# Side-chain replacements in a minibinder against a STAS/SEC14 domain-containing protein

The target was a STAS/SEC14 domain-containing protein, or possibly one domain of it. Its binding site was mostly helical, with alanines and larger nonpolar side chains lying among charged and polar ones.

Target sequence: MPVTFRIFPERGLVYVRYVGDCTIAETRRALEAYAIHPGRAPGQKQLIDLSAVTSYDRDFANLMAVQARKADLFIGGETQTLLVYFAPEGPSQDLARLSQRSWDAVDGVIAMVQHDEGEALALLGQPERSLAALLEAAG

Starting binder, 63 residues: SKKEVIEVVKKLYKAYEEDDQKELFKLFRKYPNISEIFYRNEDNLFELDKDEKVEKVEELANQ

Modelled complex:
């Protein structure tokens, strides 16, 4: 699956992974699966792993509709929802910057881009220093 | 309302023509019912020709 996610309910965290050519259709499918997932809760921190992205849809108008749906799903608490885009290089950086900028005018979300996985995890309050360690520790 | 939907859809297409991504996002956030229509539609509503745009706006306005 080009877009997958794993919920860590005890951490209030969602790990989202994008692989290859990131299409709007694939993103929509994953987002709606999250919307109905029994582990979803409002305000969950989002770690968005873009490290394996090779290309993405440049249909910016429809990307903005997707971003608006994300706002509906991510914002839901009295506190701001943290989003961290892990984007170490290449097309992932362009997609991360585009996505981060879309949040600039949105109350309730803090979106950040990190090029290092340990720093991304630290921003989300996680003790692990690598994504592999995170995925192993959660069992 | 029907008049509000038509006006918002016109603003969306204007923002699209101007490549104004921030305005598109603000409109979709402000009008969630309309945002859902664009989000869930399998066809790219922004790529419809002029006659199809009129037809789609009328369809949306009847909801």
């Amino acid at each position: 699956m080009p877009v997958t996610f794993r919920i860590f309910p005890e951490r209030g965290l969602v790990y989202v992974r994008y692989v290859g050519d990131c299409t709007i259709a694939e993103t929509r499918r994953a987002l709606e699966a999250y919307a109905i997932h029994p582990g979803r809760a409002p305000g969950q921190k989002q770690l968005i792993d873009l490290s394996a992205v090779t290309s993405y849809d440049r249909d910016f108008a429809n990307l903005m509709a997707v971003q608006a749906r994300k706002a509906d799903l991510f914002i839901g608490g009295e506190t701001q929802t943290l989003l961290v885009y892990f984007a170490p290089e290449g097309p992932s950086q362009d997609l991360a910057r585009l996505s981060q900028r879309s949040w600039d005018a949105v109350d309730g979300v803090i979106a950040m881009v990190q090029h290092d996985e340990g720093e991304a995890l630290a921003l989300l309050g996680q003790p692990e220093r690598s994504l592999a360690a995170l995925l192993e520790a959660a069992g | 309302s029907k008049k509000e939907v038509i006006e918002v859809v016109k603003k969306l297409y204007k923002a699209y023509e101007e490549d104004d991504q921030k305005e598109l996002f603000k409109l979709f956030r402000k009008y969630p019912n309309i945002s859902e229509i664009f989000y869930r539609n399998e066809d790219n509503l922004f790529e419809l020709d002029k006659d199809e745009k009129v037809e789609k706006v009328e369809e949306l306005a009847n909801q």

All structures and binding outcomes described here were predicted computationally, not measured.

Initially, binder helix 2 lay against target A61, M64 and A68, while helix 3 reached target E32 and R69. Each candidate was built from the best design so far, called the reference, and compared with it. All replacements were in the binder.

## Q to Y at position 21

Binder Q21, in helix 2, rested against target F60 and M64. Replacing it with tyrosine greatly strengthened predicted binding, and this candidate became the reference. Y21 kept both contacts and added target A61, suggesting that a broad ring covered this nonpolar patch better than a flexible amide.

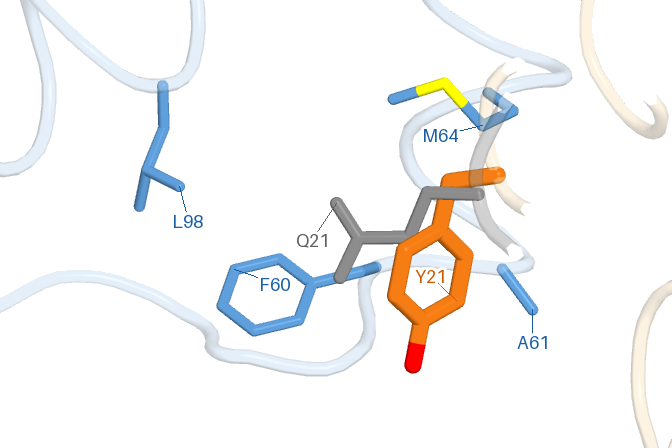
Q to Y at position 21, with the old side chain gray, the new one orange, and target F60, A61, M64 and L98 blue. In every panel, a dashed line is a polar contact in that particular model; the text counts only contacts that most of the models share.

## L to I at position 24, F to A at 38, Y to W at 39

Binder L24 touched target A61 and M64, while F38 grazed target N62 and A65. Binder Y39 lay against target A65, V66 and R69 and hydrogen-bonded to E32. The candidate was predicted to bind far less readily and was dropped. It had no reliable bound position, leaving the cause unresolved.

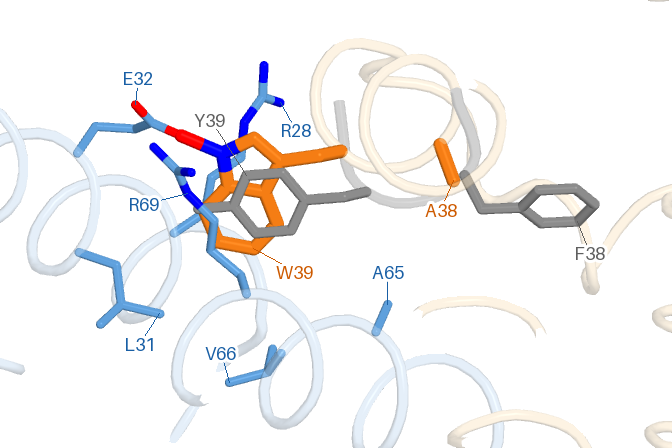
Y to W at position 39 and F to A at 38, near target E32, A65 and R69.

## K to M at position 22, S to G at 35, E to M at 36

Binder K22 brushed target R101 and D104, S35 brushed target A65 and A68, and E36 had no lasting contact. In the prediction, this candidate outperformed the reference and replaced it. M36 now leaned on target R69, M22 skimmed target S102 and A105, and G35 had no stable partner. Packing against arginine's hydrocarbon stem or removing a positive charge near target R101 may have helped, but neither was tested alone.

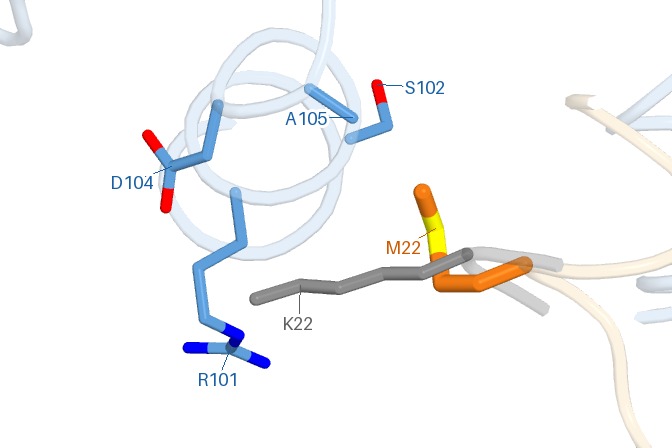
K to M at position 22, near target R101, S102, D104 and A105.

## L to Y at position 24, F to R at 28, N to D at 41

Binder L24 touched target A61, F28 covered target M64 and A65, and N41 hydrogen-bonded to target N62. Modeling suggested a large loss of affinity, so the reference stood. The candidate could not be placed with confidence. A charged arginine on a nonpolar patch was one plausible cause.

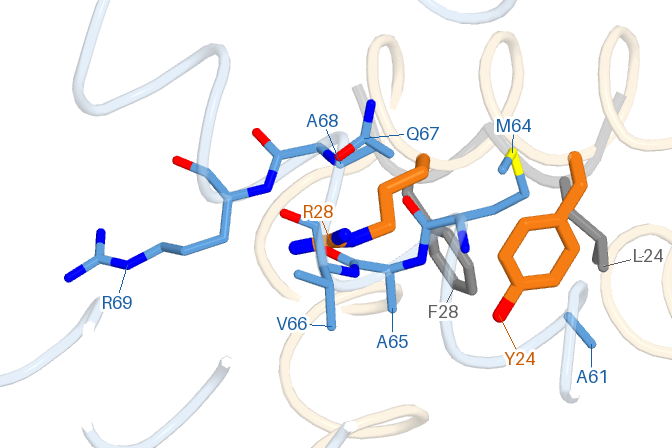
F to R at position 28 and L to Y at 24, overlaid on the earlier pose near target A61, M64 and A65.

## Y to K at position 16, L to I at 24, N to S at 41

Binder Y16 and L24 both touched target A61, and N41 hydrogen-bonded to target N62. These replacements strengthened predicted binding and were carried forward. K16 still touched target A61, I24 reached both A61 and M64, and S41 gave up the hydrogen bond, only grazing target R28. Isoleucine's branching may have improved the fit, although its contribution was not isolated.

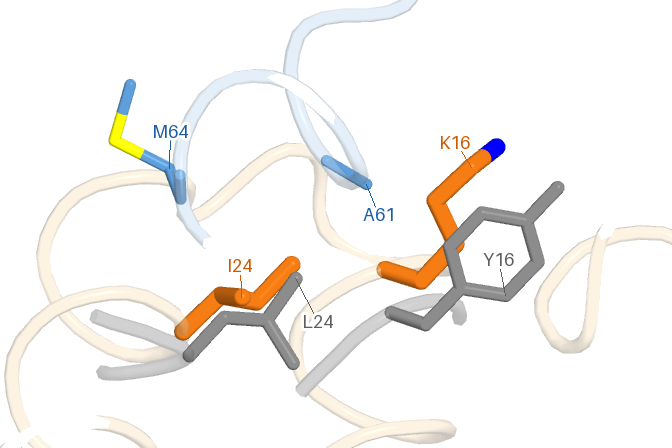
L to I at position 24 and Y to K at 16, beside target A61 and M64.

## R to I at position 29

Binder R29 lay against target A68 and A71 and formed a salt bridge with D72. With isoleucine, the binder was predicted to bind about as before, and the reference stayed. I29 touched target A68 and V106, while binder F25 gained target A105. New nonpolar packing may have offset the lost salt bridge.

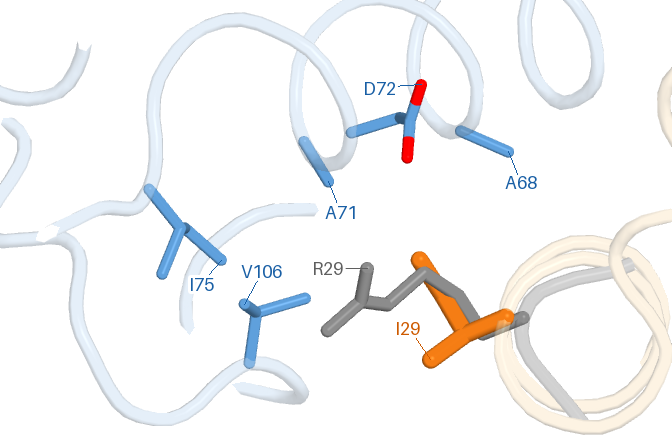
R to I at position 29, near target A68, A71, D72 and V106.

## R to L at position 29, S to W at 41, F to Y at 46

Binder R29 paired with target D72, S41 grazed target R28, and F46 rested on target A61 and N62. The modeled candidate fell far short of the reference and was discarded. L29 touched only target V106, W41 found no lasting partner, and Y46 made only glancing contact. Binder N44 also lost its hydrogen bonds to target D59 and N62, suggesting a disturbed loop.

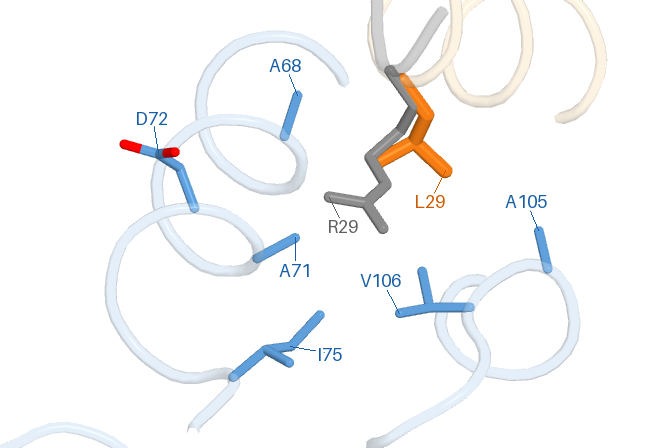
R to L at position 29, near target A68, D72 and V106.

## F to I at position 28, Y to F at 39, N to Y at 44

Binder F28 covered target M64 and A65, Y39 hydrogen-bonded to target E32, and N44 to target D59 and N62. Computed affinity dropped sharply, and the replacements were not kept. No dependable pose emerged. Removing both the tyrosine hydroxyl and the asparagine amide may have cost the binder its polar anchors.

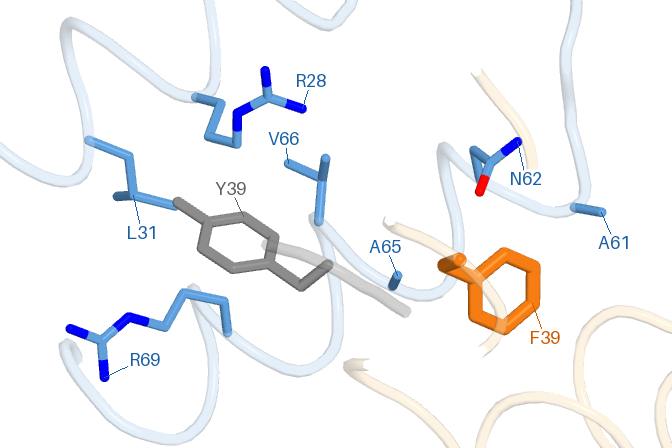
Y to F at position 39, overlaid on the earlier pose near target R28, V66 and R69.

## V to T at position 5

Binder V5, in helix 1, had no persistent target contact. Threonine left predicted binding essentially unchanged and was not adopted. T5 also stayed off the interface, which probably explained the tolerance, although binder Y39 gained a backbone hydrogen bond to target R28.

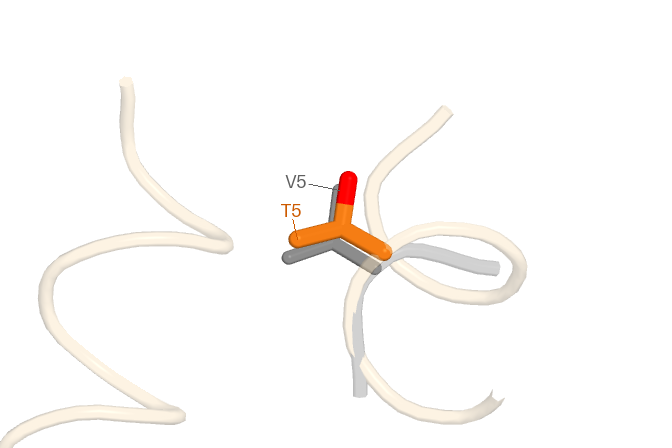
V to T at position 5, with no target residue near enough to draw.

## Y to V at position 39

Binder Y39 touched target R28, E32, A65, V66 and R69, hydrogen-bonding to E32. With valine, the binder was predicted to bind far less readily, so tyrosine stayed. V39 reached only target R28 and A65, with a backbone hydrogen bond to R28, and binder F28 lost target M64. Valine was probably too short to fill the space, and its side chain could not hydrogen-bond.

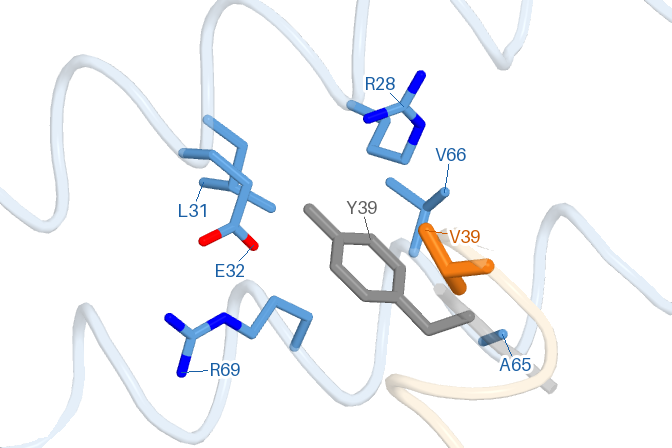
Y to V at position 39, among target R28, E32, A65, V66 and R69.

## F to I at positions 28 and 38

Binder F28 sat on target M64 and A65, while F38 skimmed target N62. The candidate greatly underperformed the reference in the prediction and was set aside. I28 traded target M64 for A68, and I38 remained peripheral. Either poorer coverage of target M64 or altered packing within the binder could have been responsible.

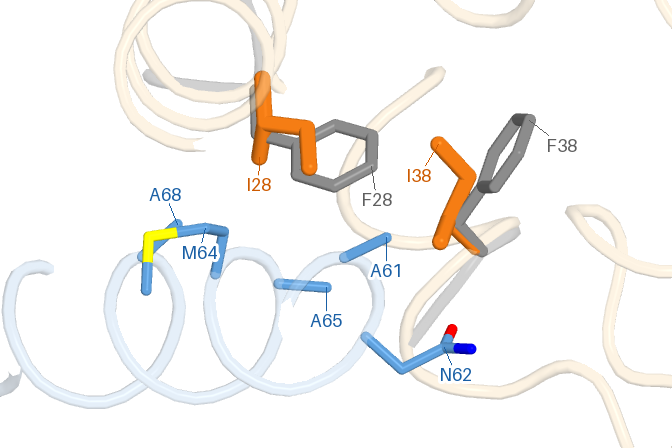
F to I at positions 28 and 38, near target N62, M64, A65 and A68.

## Y to L at position 21, F to M at 46

Binder Y21 covered target F60, A61 and M64, and F46 touched target A61 and N62. Modeling indicated much lower affinity, and the reference remained. L21 lost target A61, M46 lost target N62, and binder K16 and I24 lost their packing. New salt bridges from binder E18 and D19 to target R101 suggested that the binder had shifted without the two rings.

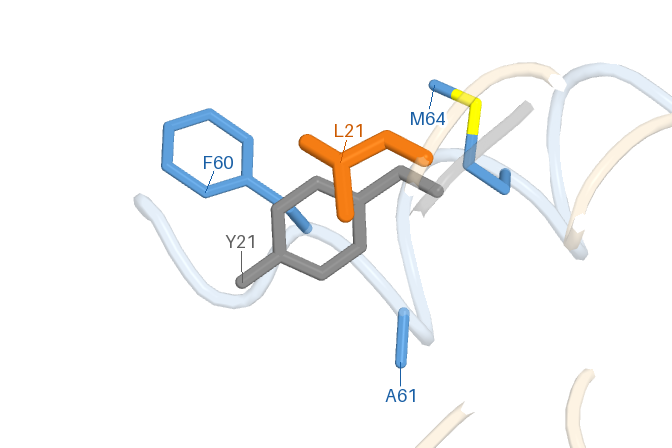
Y to L at position 21, beside target F60, A61 and M64.

## R to I at position 29, K to M at 53

Binder R29 contacted target A68, A71 and D72, whereas K53, in helix 4, had no stable target partner. Together the replacements strengthened predicted binding, giving a new reference. I29 again met target A68 and V106, and binder F25 gained target W103 and A105. Since I29 alone had been neutral, M53 apparently mattered, alone or in combination. It made no lasting target contact, so its role was unexplained.

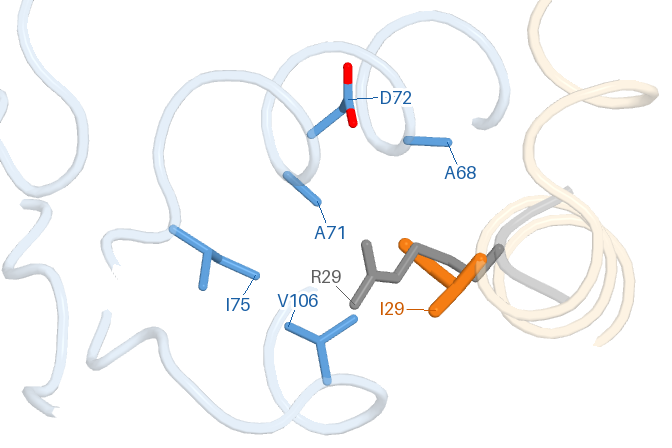
R to I at position 29, beside target A68, D72 and V106.

## Y to F at position 21

Binder Y21 lay across target F60, A61 and M64. With phenylalanine, the binder was expected to bind far less readily, and tyrosine was retained. F21 lost target M64, binder K16 and I24 lost their packing, and binder E18 reached target R97, L98 and R101. The hydroxyl seemed to help set the binder's position, though no hydrogen bond to the target explained this.

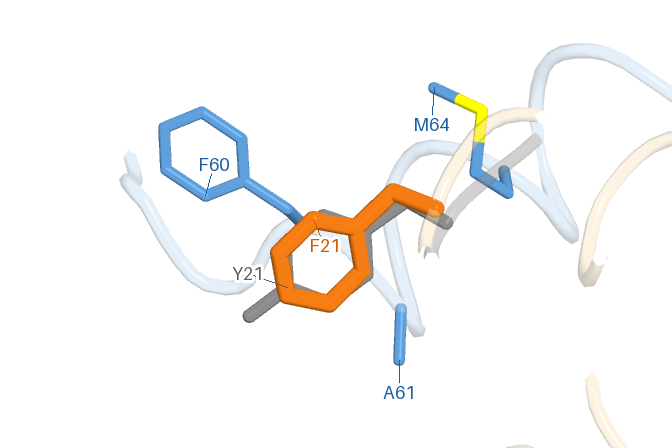
Y to F at position 21, beside target F60, A61 and M64.

## I to V at position 24, F to M at 25

Binder I24 touched target A61 and M64, while F25 spanned target M64, Q67, A68, S102, W103, A105 and V106. The modeled candidate performed like the reference and was not adopted. V24 kept target M64, and M25 kept target M64, Q67, A68 and S102. These shared contacts may have mattered more than those lost.

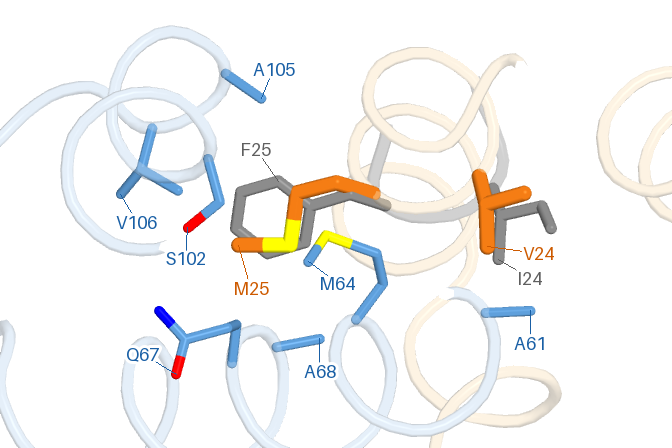
F to M at position 25 and I to V at 24, near target M64, Q67, A68 and S102.

## Y to I at position 21, Y to Q at 39, F to W at 46

Binder Y21 and F46 both touched target A61, while Y39's partners included target L31 and E32. Modeling pointed to a large loss of affinity, leaving the reference in place. I21 lost target A61, and binder N44 lost its bond to target D59. Q39 still hydrogen-bonded to target E32, and W46 bonded to target N62, suggesting that such bonds could not make up for poorer packing.

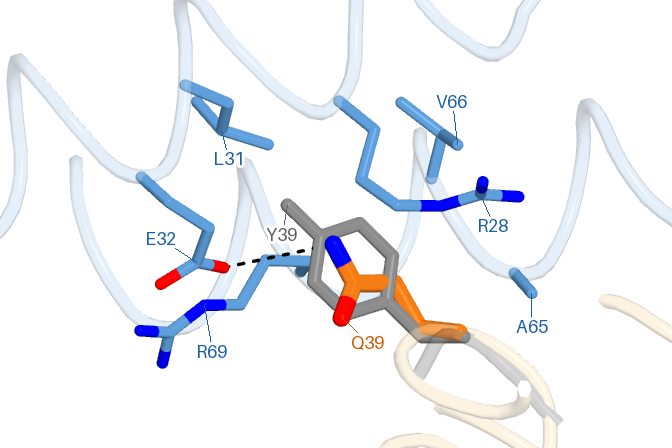
Y to Q at position 39, among target R28, L31, E32 and R69.

## Y to L at position 39, S to N at 41, N to T at 44

Binder Y39 hydrogen-bonded to target E32, S41 brushed target R28, and N44 bonded to target D59 and N62. The replacements weakened predicted binding and were dropped. L39 still touched target R28, A65, V66 and R69, but N41 and T44 had no stable partners. The missing hydrogen bonds probably contributed.

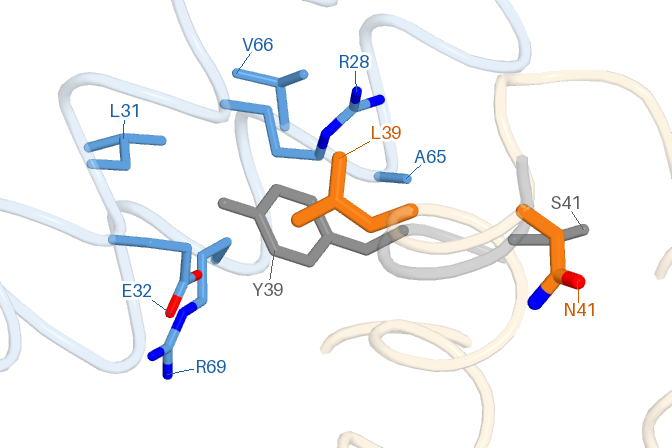
Y to L at position 39 and S to N at 41, near target R28, E32 and R69.

## The resulting design and what the predictions favored

The best design carried K16, Y21, M22, I24, I29, G35, M36, S41 and M53, and was predicted to bind far better than the start.

Final sequence: SKKEVIEVVKKLYKAKEEDDYMEIFKLFIKYPNIGMIFYRSEDNLFELDKDEMVEKVEELANQ

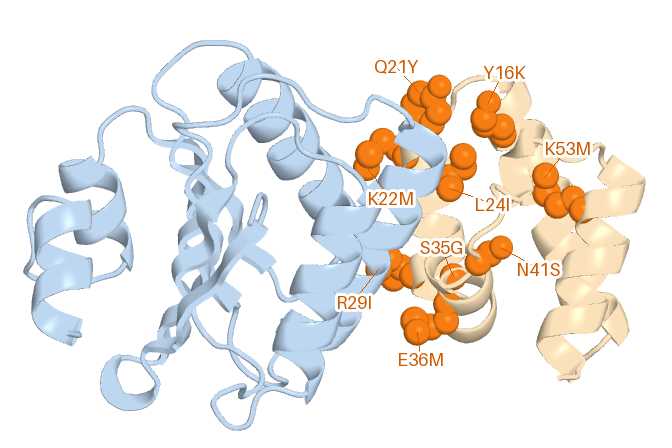
The final complex, with the target pale blue, the binder pale orange, and side chains differing from the start as orange spheres.

The predictions favored a largely nonpolar helix 2 over target F60, A61, M64, A65 and A68. Binder position 21 did best with tyrosine, for which even phenylalanine was no substitute. Positions 24 and 25 tolerated other nonpolar side chains, and position 29 did not need its salt bridge.

Further along the binder, they favored Y39, which combined broad packing with a hydrogen bond to target E32. They also favored N44 bonding to target D59 and N62, and phenylalanines at binder positions 28 and 46, although that evidence came only from combined replacements. The changes to avoid were losing either tyrosine and, less certainly, shrinking or charging position 28 or disturbing the loop around position 44.